# Reading the interface of a minibinder against a RelE/ParE toxin

Our target was a RelE/ParE family toxin from a type II toxin-antitoxin system of Varibaculum. Its site combined a patch of strands with neighbouring helices and loops.

The target sequence: MLIRFSSTKLQKSCSTQANRKRAYGSQIANSLRLRLAELQYAENMNNLLQGTGKWERLTGNFASHWSARLSGNWRLIVRPGNTTRQIEVVVEVVDIRDYH

The starting minibinder, 70 residues long: QKPLILIVEDNVYSFKREGKKEEYFIEKNENMEKIIEVFGDDSLTPEEKFEKIIELSRERAKKILEEANQ

Computed backbone of the complex, before any changes:
Amino acid sequence: MLIRFSSTKLQKSCSTQANRKRAYGSQIANSLRLRLAELQYAENMNNLLQGTGKWERLTGNFASHWSARLSGNWRLIVRPGNTTRQIEVVVEVVDIRDYH
Amino acid sequence: QKPLILIVEDNVYSFKREGKKEEYFIEKNENMEKIIEVFGDDSLTPEEKFEKIIELSRERAKKILEEANQ
């Protein structure tokens, strides 16, 4: 899928492994690299659920969002995005957050 | 619809259609050389360049995941 970020800050933090490590530390950066690769490789959101990745659909207030675990408390939050091209499937990275 | 402008800079490629800017993530890695070659290929339309860049991005993601499973 095509990956888009909801903010420039998220885009910069995720743009390189060095930036990931600076923003989140090495453990989260390594997990984030794999989760972003899963997003990039998947053809659609349903492919994420069929893989061995730890992707799940959220419910309640975050219906329409998907989550993957980065570490014990940290999560990568994404949602389906829109595009002007019919054959393109887009996912938007919405947040990377600590769930205390 | 025809005017697709591709911009490749520091870990992100972006393009415009009719004044709307869209930015998409590229993992900064050895594929940047291939992406630069595609971007500079004057025999390709902007749409063809975009499709090849998407394919290169998916191929890179596949390699990352395969290496992680070793």

On the target, the strands offered Leu2, Ile3, Phe5 and Val90, and a helical face presented Ala37, Gln40 and Tyr41. Charged groups included Arg20, Arg33, Glu43, Arg85 and Glu88. All the structures were computed, so please take every effect on binding as a prediction rather than a measurement.

## 1. Glutamate 27 to glutamine

We began in a binder loop, where Glu27 formed a salt bridge with target Arg20. Per the modelling, changing it to glutamine appeared neutral for binding, and the starting design stayed. Gln27 only brushed Arg20 and its surroundings, suggesting that the salt bridge was dispensable.

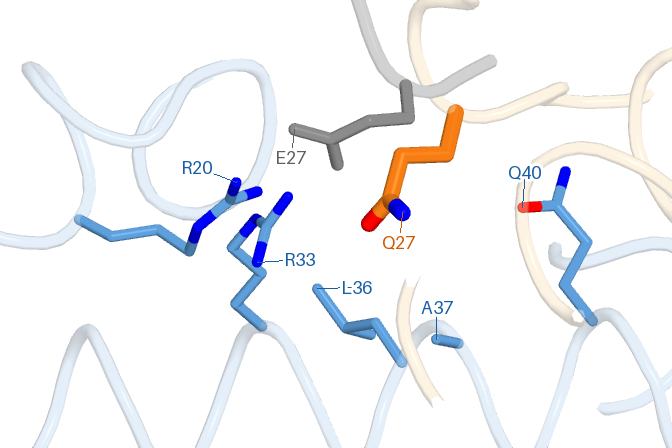
Glutamate 27 to glutamine, with the old side chain gray, the new one orange, and target Arg20, Arg33, Leu36, Ala37 and Gln40 blue. Throughout, dashed lines are the polar contacts of just the one model drawn; the text goes by what most predictions agree on, which may be fewer bonds.

## 2. Phenylalanine 50 to aspartate, leucine 65 to phenylalanine

In the binder's second helix, Phe50 rested on target Leu2, Arg85 and Glu88, and Leu65 on Ala37, Glu38 and Tyr41. If you made both mutations, predicted binding went down sharply, so neither was kept. No reliable pose emerged. A carboxylate beside target Leu2 and Glu88 could have been unfavorable, as could a bulky ring against the target's helix.

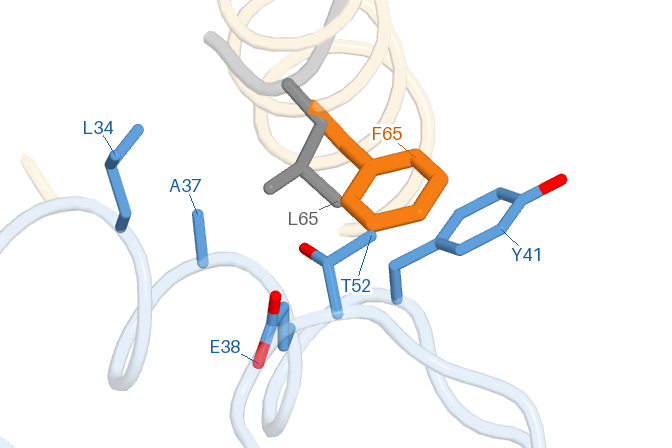
Leucine 65 to phenylalanine, with target Leu34, Ala37, Glu38 and Tyr41.

## 3. Isoleucine 54 to valine, alanine 61 to glycine

Along the same binder helix, Ile54 touched target Leu2, while Ala61 sat against Ala37, Gln40 and Tyr41. This mutant was predicted to bind far more strongly than the start and became the best design so far. Val54 still met Leu2, Gly61 made little contact, and binder Arg58 gained packing against target Tyr41 and Glu43. Less bulk may have let the helix settle differently, but neither mutation was tested alone.

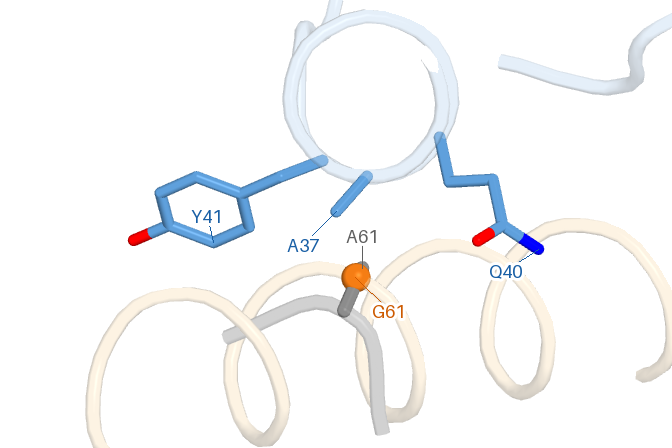
Alanine 61 to glycine, with target Ala37, Gln40 and Tyr41.

## 4. Phenylalanine 25 to serine, phenylalanine 50 to threonine

Binder loop residue Phe25 shared a backbone hydrogen bond with target Ile3 and lay against Ile3, Phe5, Ser15 and Gln40. Phe50 now touched target Leu2, Gln86 and Val89. In the calculations, the pair appeared to compromise binding and was dropped. The pose shifted, both new residues lost most or all contact, and binder Tyr24 came off the target's strands. Small polar groups probably could not replace the rings' broad surfaces.

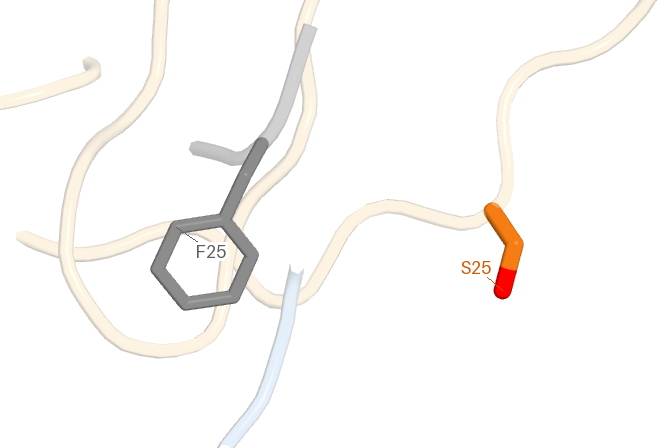
Phenylalanine 25 to serine, with the old binder laid onto the new pose.

## 5. Glutamate 27 to asparagine, serine 57 to isoleucine

Glu27 paired with target Arg20, and Ser57, in the binder's second helix, hydrogen-bonded to the backbone of target Met1. If you changed both, computed binding went down, and the best design so far stood. Asn27 lay against target Ser15, and Ile57 against Leu2 and Gln40. Since glutamine had been tolerated at 27, the lost charge alone seemed an unlikely explanation.

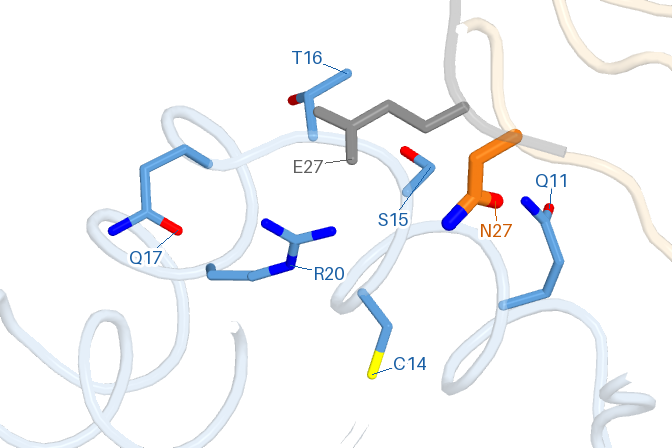
Glutamate 27 to asparagine, with target Ser15, Thr16, Gln17 and Arg20.

## 6. Glutamate 27 to asparagine, valine 54 to threonine

Here the partner of target Arg20 changed again, alongside binder Val54, which touched target Leu2. The mutant was expected to bind less strongly than the best design so far and was set aside. Asn27 grazed target Gln40, and Thr54 stayed on Leu2. Asparagine may have been too short, or threonine's hydroxyl may have suited a hydrophobic neighbour poorly.

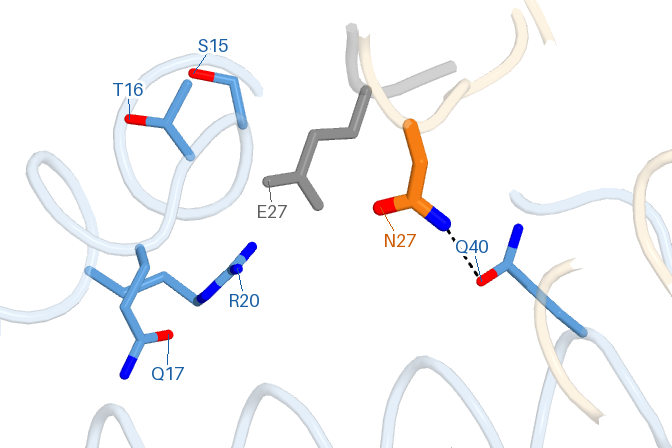
Glutamate 27 to asparagine, with target Ser15, Arg20 and Gln40.

## 7. Tyrosine 24 to glutamine, alanine 68 to tryptophan

Binder loop residue Tyr24 covered target Leu2, Arg4 and Val90 and hydrogen-bonded to Gln86. Ala68, late in the second helix, just reached target Leu34. Per the prediction, these mutations appeared to weaken binding, and neither went forward. Trp68 met target Asn30 and Leu34, but the binder moved, Gln24 found no lasting partner, and binder Phe25 lost its backbone bond to target Ile3. The tyrosine ring may have helped hold that loop in place.

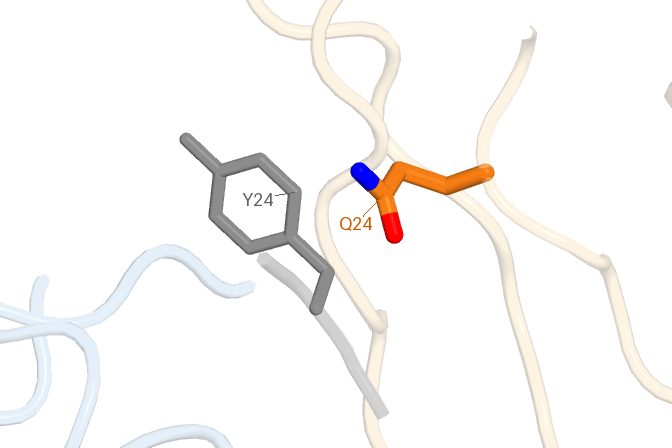
Tyrosine 24 to glutamine, with the old binder superimposed on the new pose.

## 8. Serine 57 to isoleucine

This time Ser57, with its hydrogen bond to the backbone of target Met1, changed alone. If you made this mutation, predicted binding went up, giving us a new best design so far. Ile57 leaned on target Gln40, while binder Phe50 gained contact with target Glu88, and binder Ala68 with target Leu34. Added packing seemingly outweighed the hydrogen bond. Looking back, this pointed to Asn27 as the liability in mutant 5.

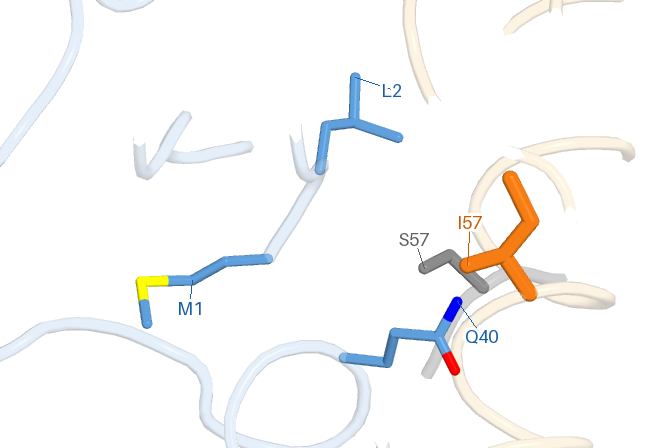
Serine 57 to isoleucine, with target Met1, Leu2 and Gln40.

## 9. Lysine 20 to glutamate, glycine 61 to alanine

Binder loop residue Lys20 had no stable target contact, and Gly61 only skimmed target Ala37, Gln40 and Tyr41. The mutant was modelled as binding more strongly than the best design so far, and replaced it. Ala61 nestled against all three residues, Glu20 remained unengaged, and binder Arg17 gained a salt bridge with target Glu88. The restored methyl plausibly filled a small space and steadied the helix, though the charge reversal could also have contributed.

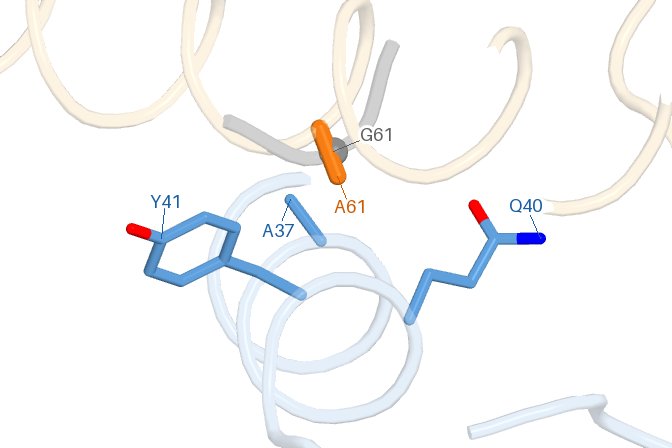
Glycine 61 to alanine, with target Ala37, Gln40 and Tyr41.

## 10. Arginine 58 to threonine, alanine 61 to valine

Binder Arg58 hydrogen-bonded to the backbone of target Tyr41 and paired with Glu43. One turn along, Ala61 faced target Ala37, Gln40 and Tyr41. Per the modelling, the mutations appeared to impair binding and were discarded. Thr58 touched Tyr41 but made neither polar interaction, while Val61 kept alanine's partners. Lost reach at 58 or crowding at 61 could have been responsible.

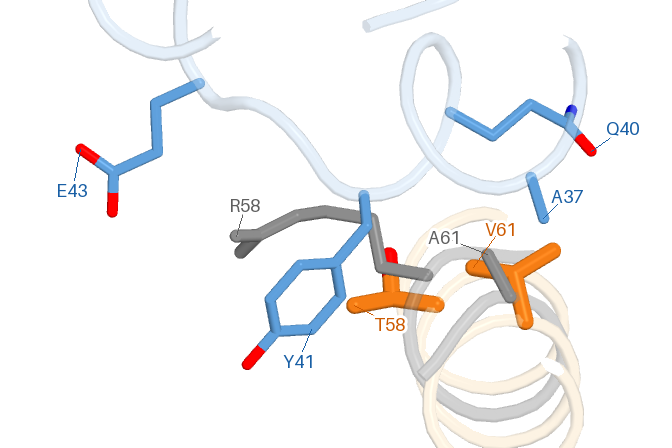
Arginine 58 to threonine and alanine 61 to valine, with target Ala37, Gln40, Tyr41 and Glu43.

## 11. Glutamate 27 to lysine, leucine 65 to isoleucine

Glu27 still bridged to target Arg20, and Leu65 lay on target Ala37, Glu38 and Tyr41. If you made these two mutations, expected binding fell steeply, so we left them behind. Lys27 lost the bridge and lightly touched target Arg33, among others. Ile65 kept leucine's partners and added target Leu34. A positive charge near arginines may have hurt, although isoleucine's different branching could not be excluded.

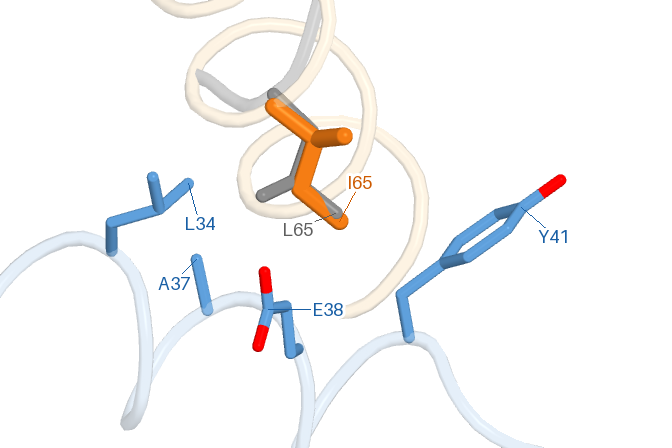
Leucine 65 to isoleucine, with target Leu34, Ala37, Glu38 and Tyr41.

## 12. Glutamate 22 to threonine, isoleucine 57 to glutamine

Binder loop residue Glu22 rested on target Arg4, and Ile57 on target Gln40. This mutant was predicted to bind about as strongly as the best design so far, which stayed. Thr22 scarcely reached Arg4, but Gln57 maintained the Gln40 contact. Perhaps reach mattered more at 57 than strict hydrophobicity.

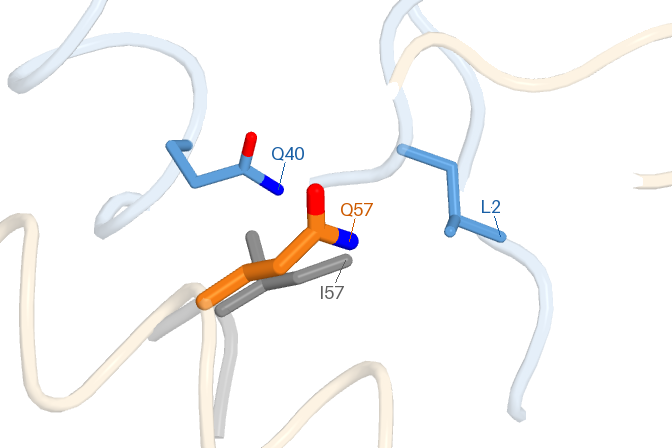
Isoleucine 57 to glutamine, with target Leu2 and Gln40.

## 13. Arginine 17 to histidine

On the binder's second strand, Arg17 paired with target Glu88 but also sat near positively charged target Arg85. In the calculations, histidine appeared neutral for binding and was not adopted. His17 hydrogen-bonded to target Gln86. Giving up an attraction and a repulsion together may have roughly balanced out.

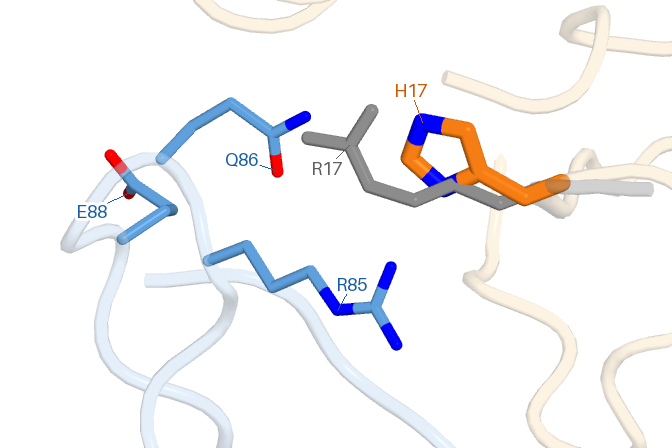
Arginine 17 to histidine, with target Arg85, Gln86 and Glu88.

## 14. Asparagine 11 to tyrosine, phenylalanine 50 to arginine

Binder loop residue Asn11 grazed target Thr16, while Phe50 pressed against target Leu2 and Glu88. If you replaced both, modelled binding went down, and the mutant was dropped. Tyr11 made a backbone hydrogen bond with target Ser15. Arg50 left Leu2 and formed a salt bridge with Glu88, as binder Arg17 lost its own. Exchanging salt bridges probably did little to repay the lost hydrophobic packing.

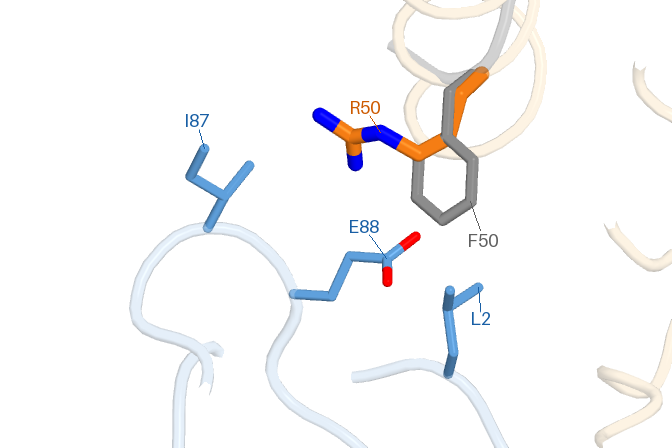
Phenylalanine 50 to arginine, with target Leu2, Ile87 and Glu88.

## 15. Glutamate 51 to lysine

Glu51, in the binder's second helix, made only glancing contact with target Ile87. The mutant was computed to bind about as well as the best design so far, which was retained. Lys51 had no consistent partner, as you might expect at a peripheral position.

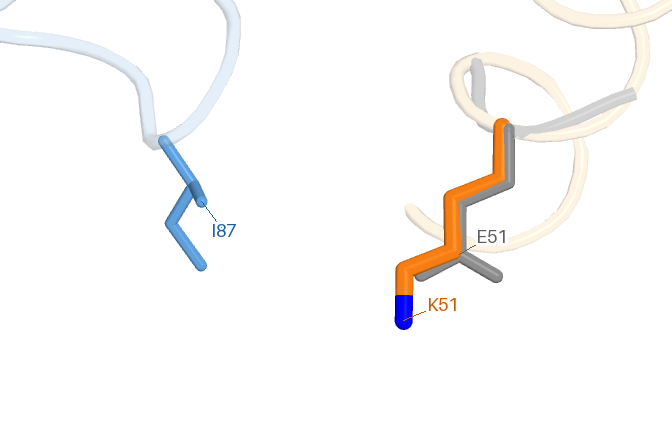
Glutamate 51 to lysine, with target Ile87.

## 16. Isoleucine 64 to tyrosine

Further along that helix, Ile64 touched target Arg33 and Ala37. Per the prediction, tyrosine appeared to leave binding about level and was not kept. Tyr64 met target Arg33 and Leu34, while binder Ala68 lost its contact with Leu34. The ring seemed to redistribute packing without a net benefit.

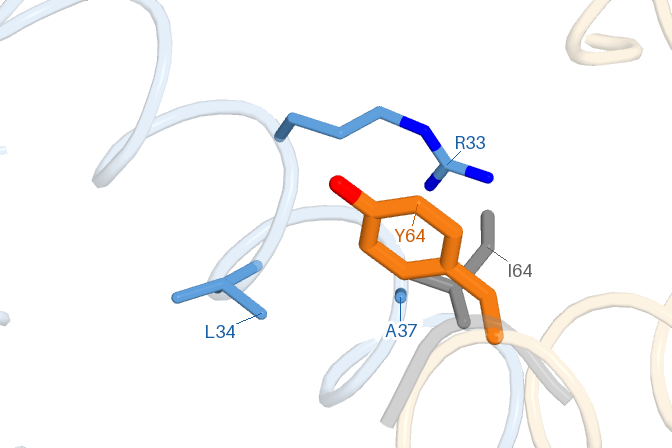
Isoleucine 64 to tyrosine, with target Arg33, Leu34 and Ala37.

## What the predictions favored

The overall best was mutant 9, with a confidently modelled interface and far better predicted binding than the start. It carried lysine 20 to glutamate, isoleucine 54 to valine and serine 57 to isoleucine, with position 61 back at alanine.

Its sequence: QKPLILIVEDNVYSFKREGEKEEYFIEKNENMEKIIEVFGDDSLTPEEKFEKIVELIRERAKKILEEANQ

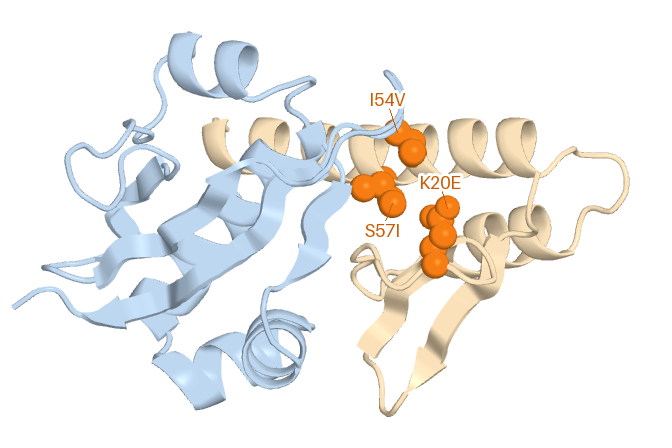
The final complex, with the target pale blue, the binder pale orange, and side chains differing from the start as orange spheres.

So what did this target want? Over its strands, the predictions favored aromatic binder residues at 24, 25 and 50, a backbone bond to target Ile3, and a compact hydrophobic valine at 54. Against its helical face, they favored a side chain at 57 long enough to reach target Gln40, arginine at 58 for target Glu43, a small residue at 61 and leucine at 65. Binder position 27 accepted glutamate or glutamine, and 17, 22, 51 and 64 tolerated the substitutions tried.

The predictions argued against polar or charged replacements for those aromatic rings, asparagine or lysine at 27, and shortening 58 while enlarging 61. Those warnings came from paired mutations, so they were firmer for the combinations than for any single residue.